The target is a DUF1236 domain-containing protein from Alcaligenaceae, possibly just one domain of it.

Target sequence: MPIMTTDWIEPATFASVPSHSQKEHACMPPLQGYDAQMRIAAPTRVTIRDGSTLTIPVCARGILPVVDDPQLPRFVAVDTRTGKVYRGIAFNYVRPKLPNVSVDPSEGAPPPKIPLPPGMTVETRFTTDMAGVLHLPATPATYEVYIEAETVKSNTVTIEVEAAKK

Starting binder sequence: QNFSEIMLAILRAIVRIIKEALKEYKEKGDSKEEFAERIKRRVEEVLGPVKVEVKVNDDPLTLFIVFDFED

Co-folded model of the target and the binder:
Amino acid sequence: MPIMTTDWIEPATFASVPSHSQKEHACMPPLQGYDAQMRIAAPTRVTIRDGSTLTIPVCARGILPVVDDPQLPRFVAVDTRTGKVYRGIAFNYVRPKLPNVSVDPSEGAPPPKIPLPPGMTVETRFTTDMAGVLHLPATPATYEVYIEAETVKSNTVTIEVEAAKK
Amino acid sequence: QNFSEIMLAILRAIVRIIKEALKEYKEKGDSKEEFAERIKRRVEEVLGPVKVEVKVNDDPLTLFIVFDFED
């Protein structure tokens, strides 16, 4: 029986995946059906580079409900030794490739009052440097990590941060 | 404007586009394909170089909208 797990990704794989890519790539956690859900995958172990650089790639894929007042997904990372909790926006465009076209929600009107059909969802995929967006310290630690998005909570992954070998 | 405000504005614009398309769908009797294409076209107009794929499920009417940001 095959065991499908996406908890481990080689760091080199992350380096080849564009941030905020919706395209298929090796880092794409499997989803089951169309129910609202979020799945994440990350390396189980990462190394601090050049004495002070910490990058933790996290790939996310989800089916999220469409709601009248949407909120951005957030990482939650818990340092298991200290209990310190880090929260920050998970779906973060480090370098957004937005068009020159302006989007202005203050066009003076709220959305039409027509109710959204139940079960309406949007599929999303992204890869984010969690250490960067959460401003994690570049020191050895073990983190338990998940994403909160609307009423959906992802699986939890455990990521060990190690010092570089001498 | 910070990055989070811009992203929330985009999400809210998408909700507005969906609601407007639903109103037209109910009033004009669009096929599911026409409904999906209208949402796709309008979201692409807001987002520009981002490609959008819209999938429509039968009963109940639901949408899967996938954004394909260009590299």

All structures and binding effects here are computed rather than measured.

## Mutant 1: P49V and E70Q

In the P49V/E70Q variant, predicted recognition of the target is about equal to that of the starting design. Both binder residues sit in loops and only graze target K97, with P49 also near target P99. Neither replacement makes steady contact, so there seems to be little at stake here. The starting design stays.

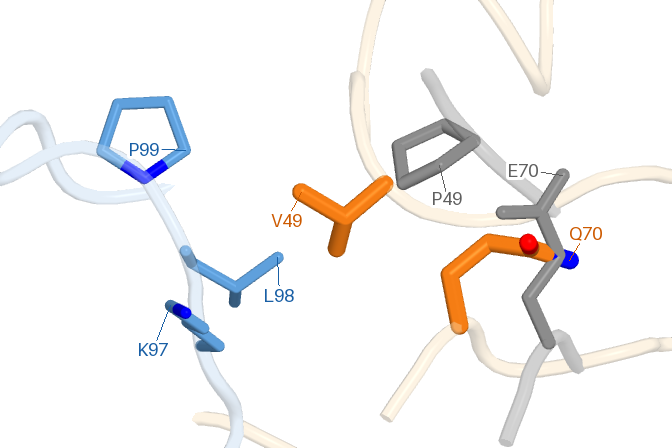
P49V and E70Q beside target K97, L98 and P99, with old side chains gray, new ones orange and target residues blue. Throughout, dashed lines are the polar contacts of just the one model drawn; only those that persist from model to model count as bonds in the text.

## Mutant 2: N57H and F69V

What N57H and F69V produce is essentially unaltered predicted binding. On the binder's first strand, H57 packs against and hydrogen-bonds to target Y34, which asparagine hardly reached. The smaller loop residue V69 gives up phenylalanine's packing on target Q22 and Y93. Gain and loss may cancel, and neither substitution is kept.

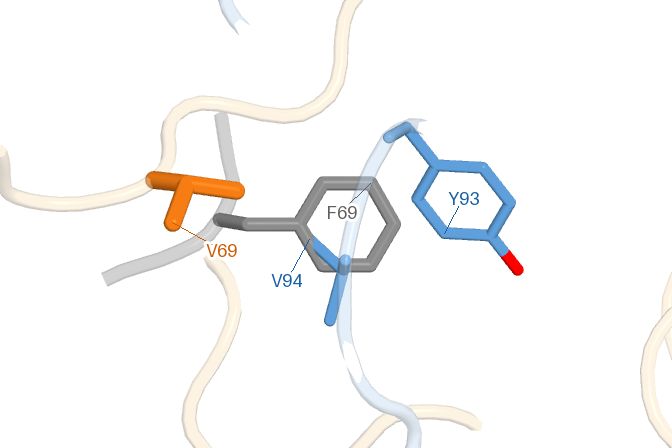
F69V near target Y93 and V94, with the old binder laid onto the new pose.

## Mutant 3: K19E and F69L

With K19E and F69L, predicted binding weakens, and both are dropped. K19, on the binder's first helix, forms a salt bridge with target D68, hydrogen-bonds to the backbone of target P112 and lies against P112, I114 and L116. The mutant has no reliable pose. Placing an acid beside target D68 is a plausible cause, though altered packing at binder position 69 may contribute.

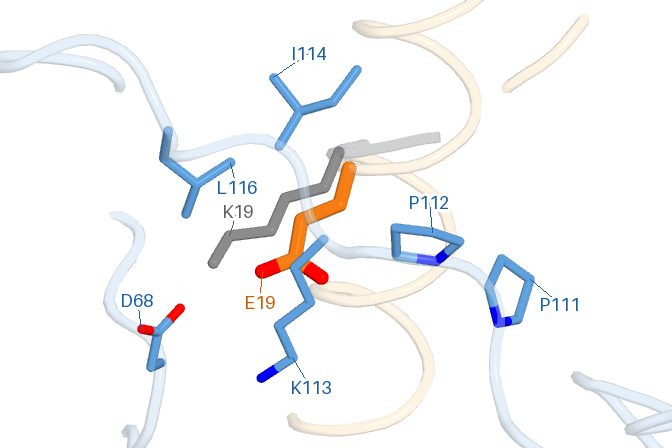
K19E with target D68, P112, I114 and L116.

## Mutant 4: F64H

In the F64H variant, predicted recognition is greatly improved, making it the best design so far. On the binder's second strand, histidine retains phenylalanine's packing on target Y34 and I63 and adds hydrogen bonds to target T121 and E123. Neighboring binder residues L63 and I65 gain backbone hydrogen bonds to target G119 and T121. A ring with polar nitrogens apparently suits this partly polar surface and helps the two strands pair.

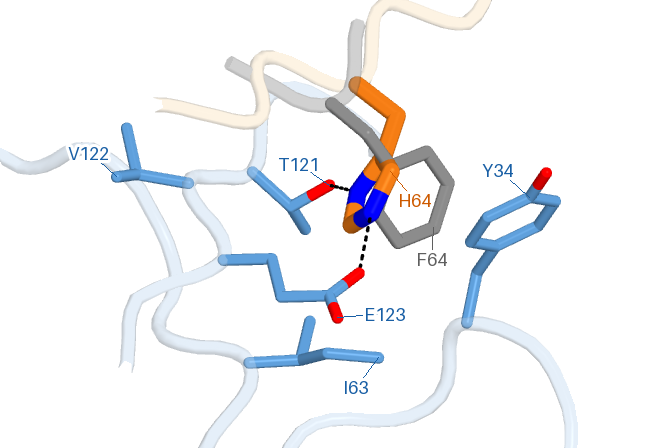
F64H among target Y34, I63, T121 and E123.

## Mutant 5: K19R

What K19R produces is weaker predicted binding than in the best design so far, so lysine stays. Arginine preserves the salt bridge to target D68 and a hydrogen bond to the target I114 backbone, but loses packing on I114. Binder R16 and E20 also lose their packing on target P111 and P112. Positive charge alone seems insufficient, perhaps because the broader arginine tip fits this loop less well.

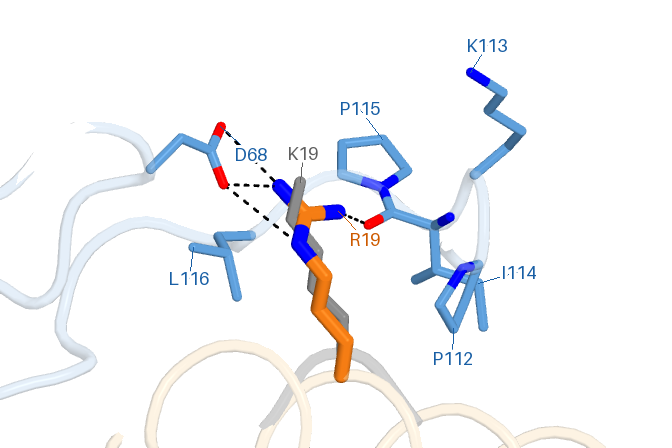
K19R with target D68, P112, I114 and L116.

## Mutant 6: R16K and K19L

With R16K and K19L, predicted binding weakens sharply, and neither is kept. Before the change, binder R16 hydrogen-bonds to the backbone of target A109 and rests on P111. Lysine offers less reach there, while leucine at 19 can form neither a salt bridge nor a side-chain hydrogen bond. No dependable pose emerges, possibly because two neighboring holds on the target's proline-rich loop are disturbed together.

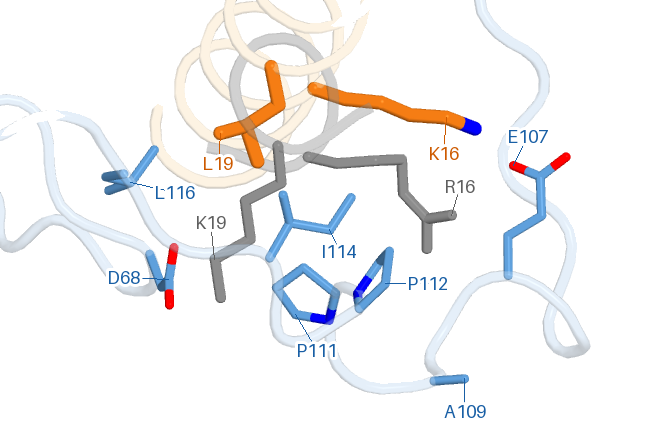
R16K and K19L near target D68, A109, P111, P112 and I114.

## Mutant 7: K55E and L63K

In the K55E/L63K variant, predicted recognition is much poorer than in the best design so far, and the pair is discarded. Binder position 55, on the first strand, hydrogen-bonds to target Y34 with either residue. On the second strand, K63 still touches target M120 but loses the backbone bond to G119, and binder L61 leaves M120. A charge beside this methionine may loosen the strand pairing, although K55E could share the blame.

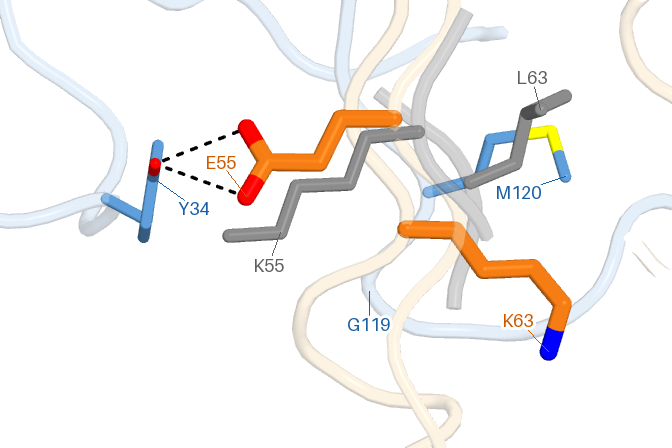
L63K and K55E with target Y34, G119 and M120.

## Mutant 8: R12Q and L63H

What R12Q and L63H produce is weaker predicted binding, so both are set aside. In the binder's first helix, Q12 packs on target P70 as arginine does. H63, like K63, loses the backbone bond to target G119, and binder L61 again loses contact with target M120. The repeat suggests that position 63 prefers a nonpolar side chain, though neither mutant tests this alone.

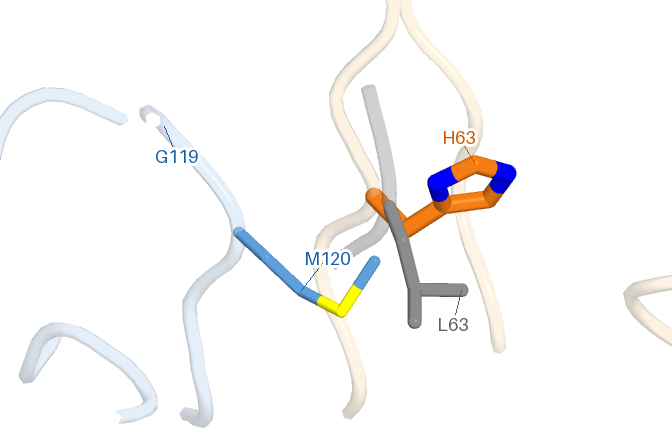
L63H beside target G119 and M120.

## Mutant 9: F3Y and G48S

With F3Y and G48S, predicted binding improves, and this becomes the best design so far. At the start of the binder's first helix, the ring shifts from target V94, P96 and L98 to Y93 and V94. Binder loop residue 48 only brushes the target before and after, and binder D68 loses a salt bridge to target R125. These contacts do not explain the gain.

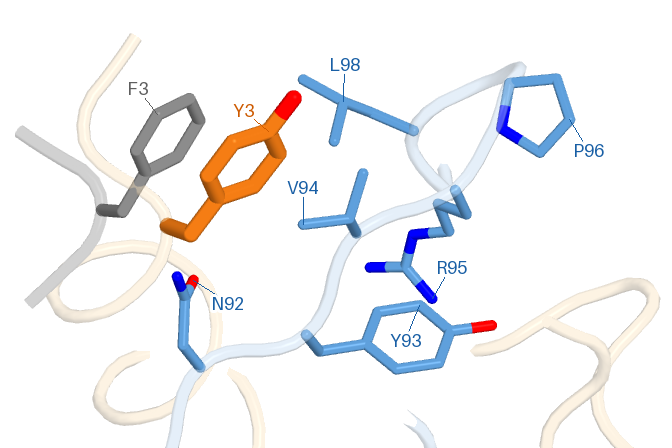
F3Y beside the target loop from N92 to L98.

## Mutant 10: L47E and T62V

In the L47E/T62V variant, predicted recognition is poorer, and neither substitution is carried forward. Binder loop position 47 has little contact with either side chain. On the second strand, V62 packs on target Y34, whereas threonine lies against G119. The pose shifts and binder L63 loses its backbone bond to target G119, so disturbed strand pairing may again be the cost.

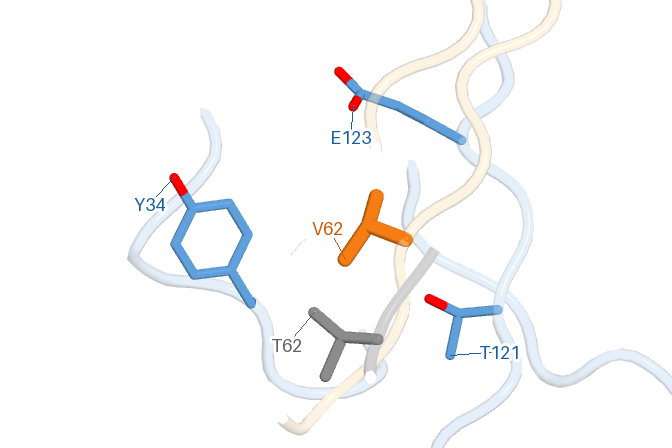
T62V near target Y34, T121 and E123, with the old binder laid onto the new pose.

## Mutant 11: M7F

What M7F produces is weaker predicted binding, so methionine stays. From the binder's first helix, M7 reaches target L72, F91 and Y93. Phenylalanine keeps L72 and F91 but loses Y93, and the binder settles into a different pose. This hydrophobic patch probably accommodates a flexible chain more easily than a rigid ring.

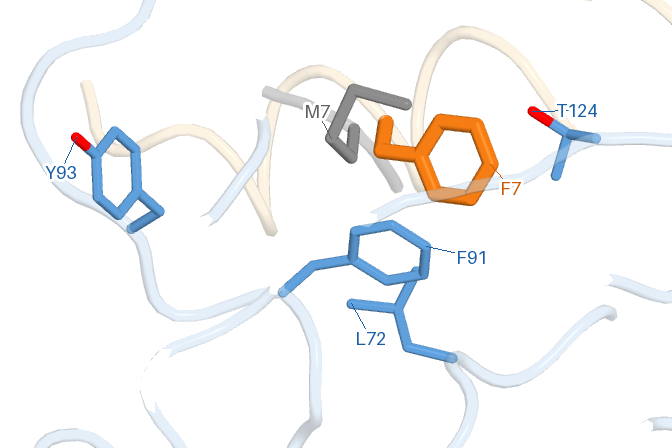
M7F against target L72, F91 and Y93.

## Mutant 12: V15A and D68E

With V15A and D68E, predicted binding improves, giving a new best design so far. Binder helix position 15 only skims target V66, V67 and L116 with either residue. On the second strand, binder D68 has no steady contact, while the longer E68 forms a salt bridge with target R125 and packs on target K23. Binder N2 and Y3 also gain hydrogen bonds to target N92 and Q22. The acid's extra reach is a likely contributor, but V15A may help too.

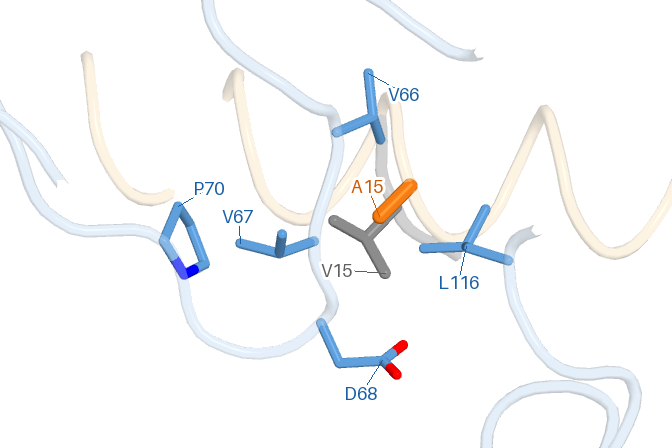
V15A near target V66, V67, D68 and L116.

## Mutant 13: K19Y and L63P

In the K19Y/L63P variant, predicted recognition is far poorer, and both substitutions are dropped. Tyrosine cannot replace lysine's charge pairing with target D68. Proline lacks the backbone NH that a strand uses for pairing, here with the target's G119 to T121 segment. Either could account for the absence of a trustworthy pose.

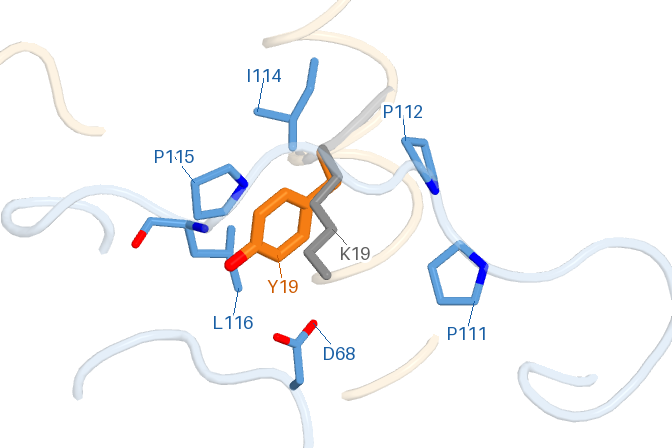
K19Y near target D68, P112 and L116, with the variant laid onto the earlier design's pose.

## Mutant 14: E20F and F67L

What E20F and F67L produce is tighter predicted binding, and the pair joins the best design so far. On the binder's first helix, E20 touches only target P112, while F20 covers S106, P111 and P112. Aromatic rings stack well against proline, which may explain the gain. However, F67L could contribute: this strand residue keeps its contact with target V122, and binder F35 newly packs on target M120.

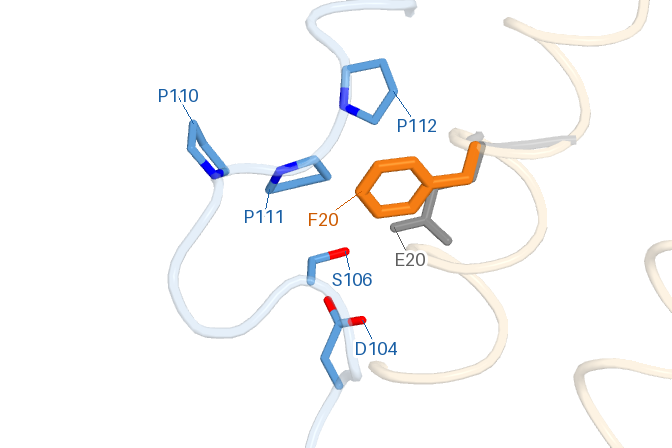
E20F with target S106, P111 and P112.

## Mutant 15: N2I and K19E

With N2I and K19E, predicted binding weakens greatly, and neither is retained. Near the binder's N terminus, I2 loses asparagine's hydrogen bond and packing with target N92, and binder Y3 loses target Q22 and F91. E19 still lies against the target loop, but puts a negative charge near target D68 where there was a salt bridge. Both the repulsion and the loosened N terminus probably matter.

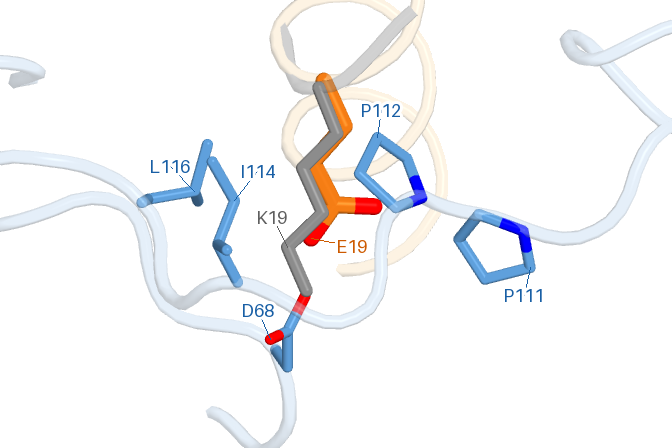
K19E beside target D68, P111, P112 and L116.

## Mutant 16: Y3I and L63V

In the Y3I/L63V variant, predicted recognition is poorer than in the best design so far, which stays unchanged. Binder Y3 by now hydrogen-bonds to target Q22 and R95 and packs widely, including on F91, Y93, L98 and P99. Isoleucine retains only the packing on Y93, and binder N2 and S4 lose their hydrogen bonds to the target. V63 preserves leucine's contacts, so losing the tyrosine is the likelier cause.

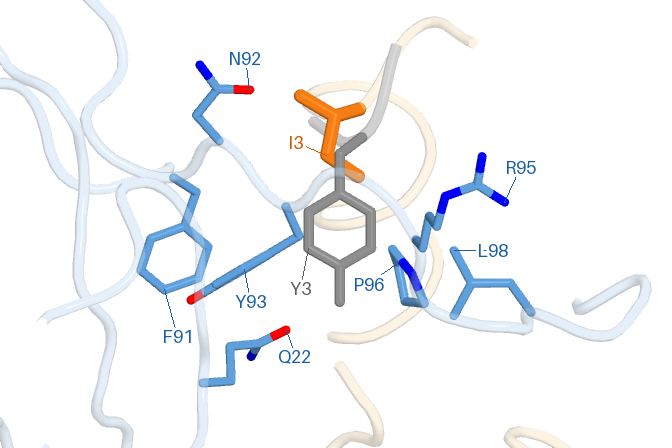
Y3I among target Q22, F91, Y93, R95 and L98.

## What the predictions favor

The best design overall is mutant 14, which carries F3Y, V15A, E20F, G48S, F64H, F67L and D68E. It has a confidently modelled interface and is predicted to bind far better than the starting design.

Final binder sequence: QNYSEIMLAILRAIARIIKFALKEYKEKGDSKEEFAERIKRRVEEVLSPVKVEVKVNDDPLTLHIVLEFED

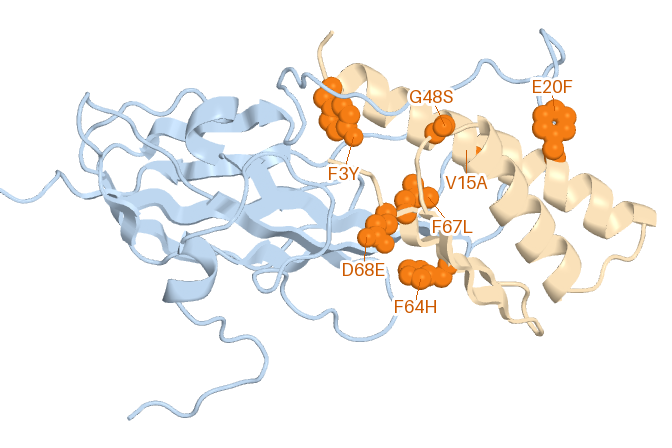
The final complex, with the target pale blue, the binder pale orange and side chains that differ from the start as orange spheres.

The predictions favor a binder strand paired with target G119 to E123. It works best with a nonpolar residue at binder position 63 against target M120 and histidine at 64, which both packs and hydrogen-bonds. Glutamate at binder 68 reaches target R125. Of the retained substitutions, only F64H shows its benefit in isolation.

Along the binder's first helix, the models favor lysine at 19 opposite target D68, an aromatic ring at 20 on target P111 and P112, and flexible methionine at 7 against target L72 and F91. Binder N2 and Y3 supply hydrogen bonds and broad packing around target Q22 and the loop from F91 to P99.

The predictions argue against replacing binder K19, even with arginine, and against phenylalanine at 7. From paired substitutions, they also caution against polar residues or proline at 63 and aliphatic residues at 2 or 3.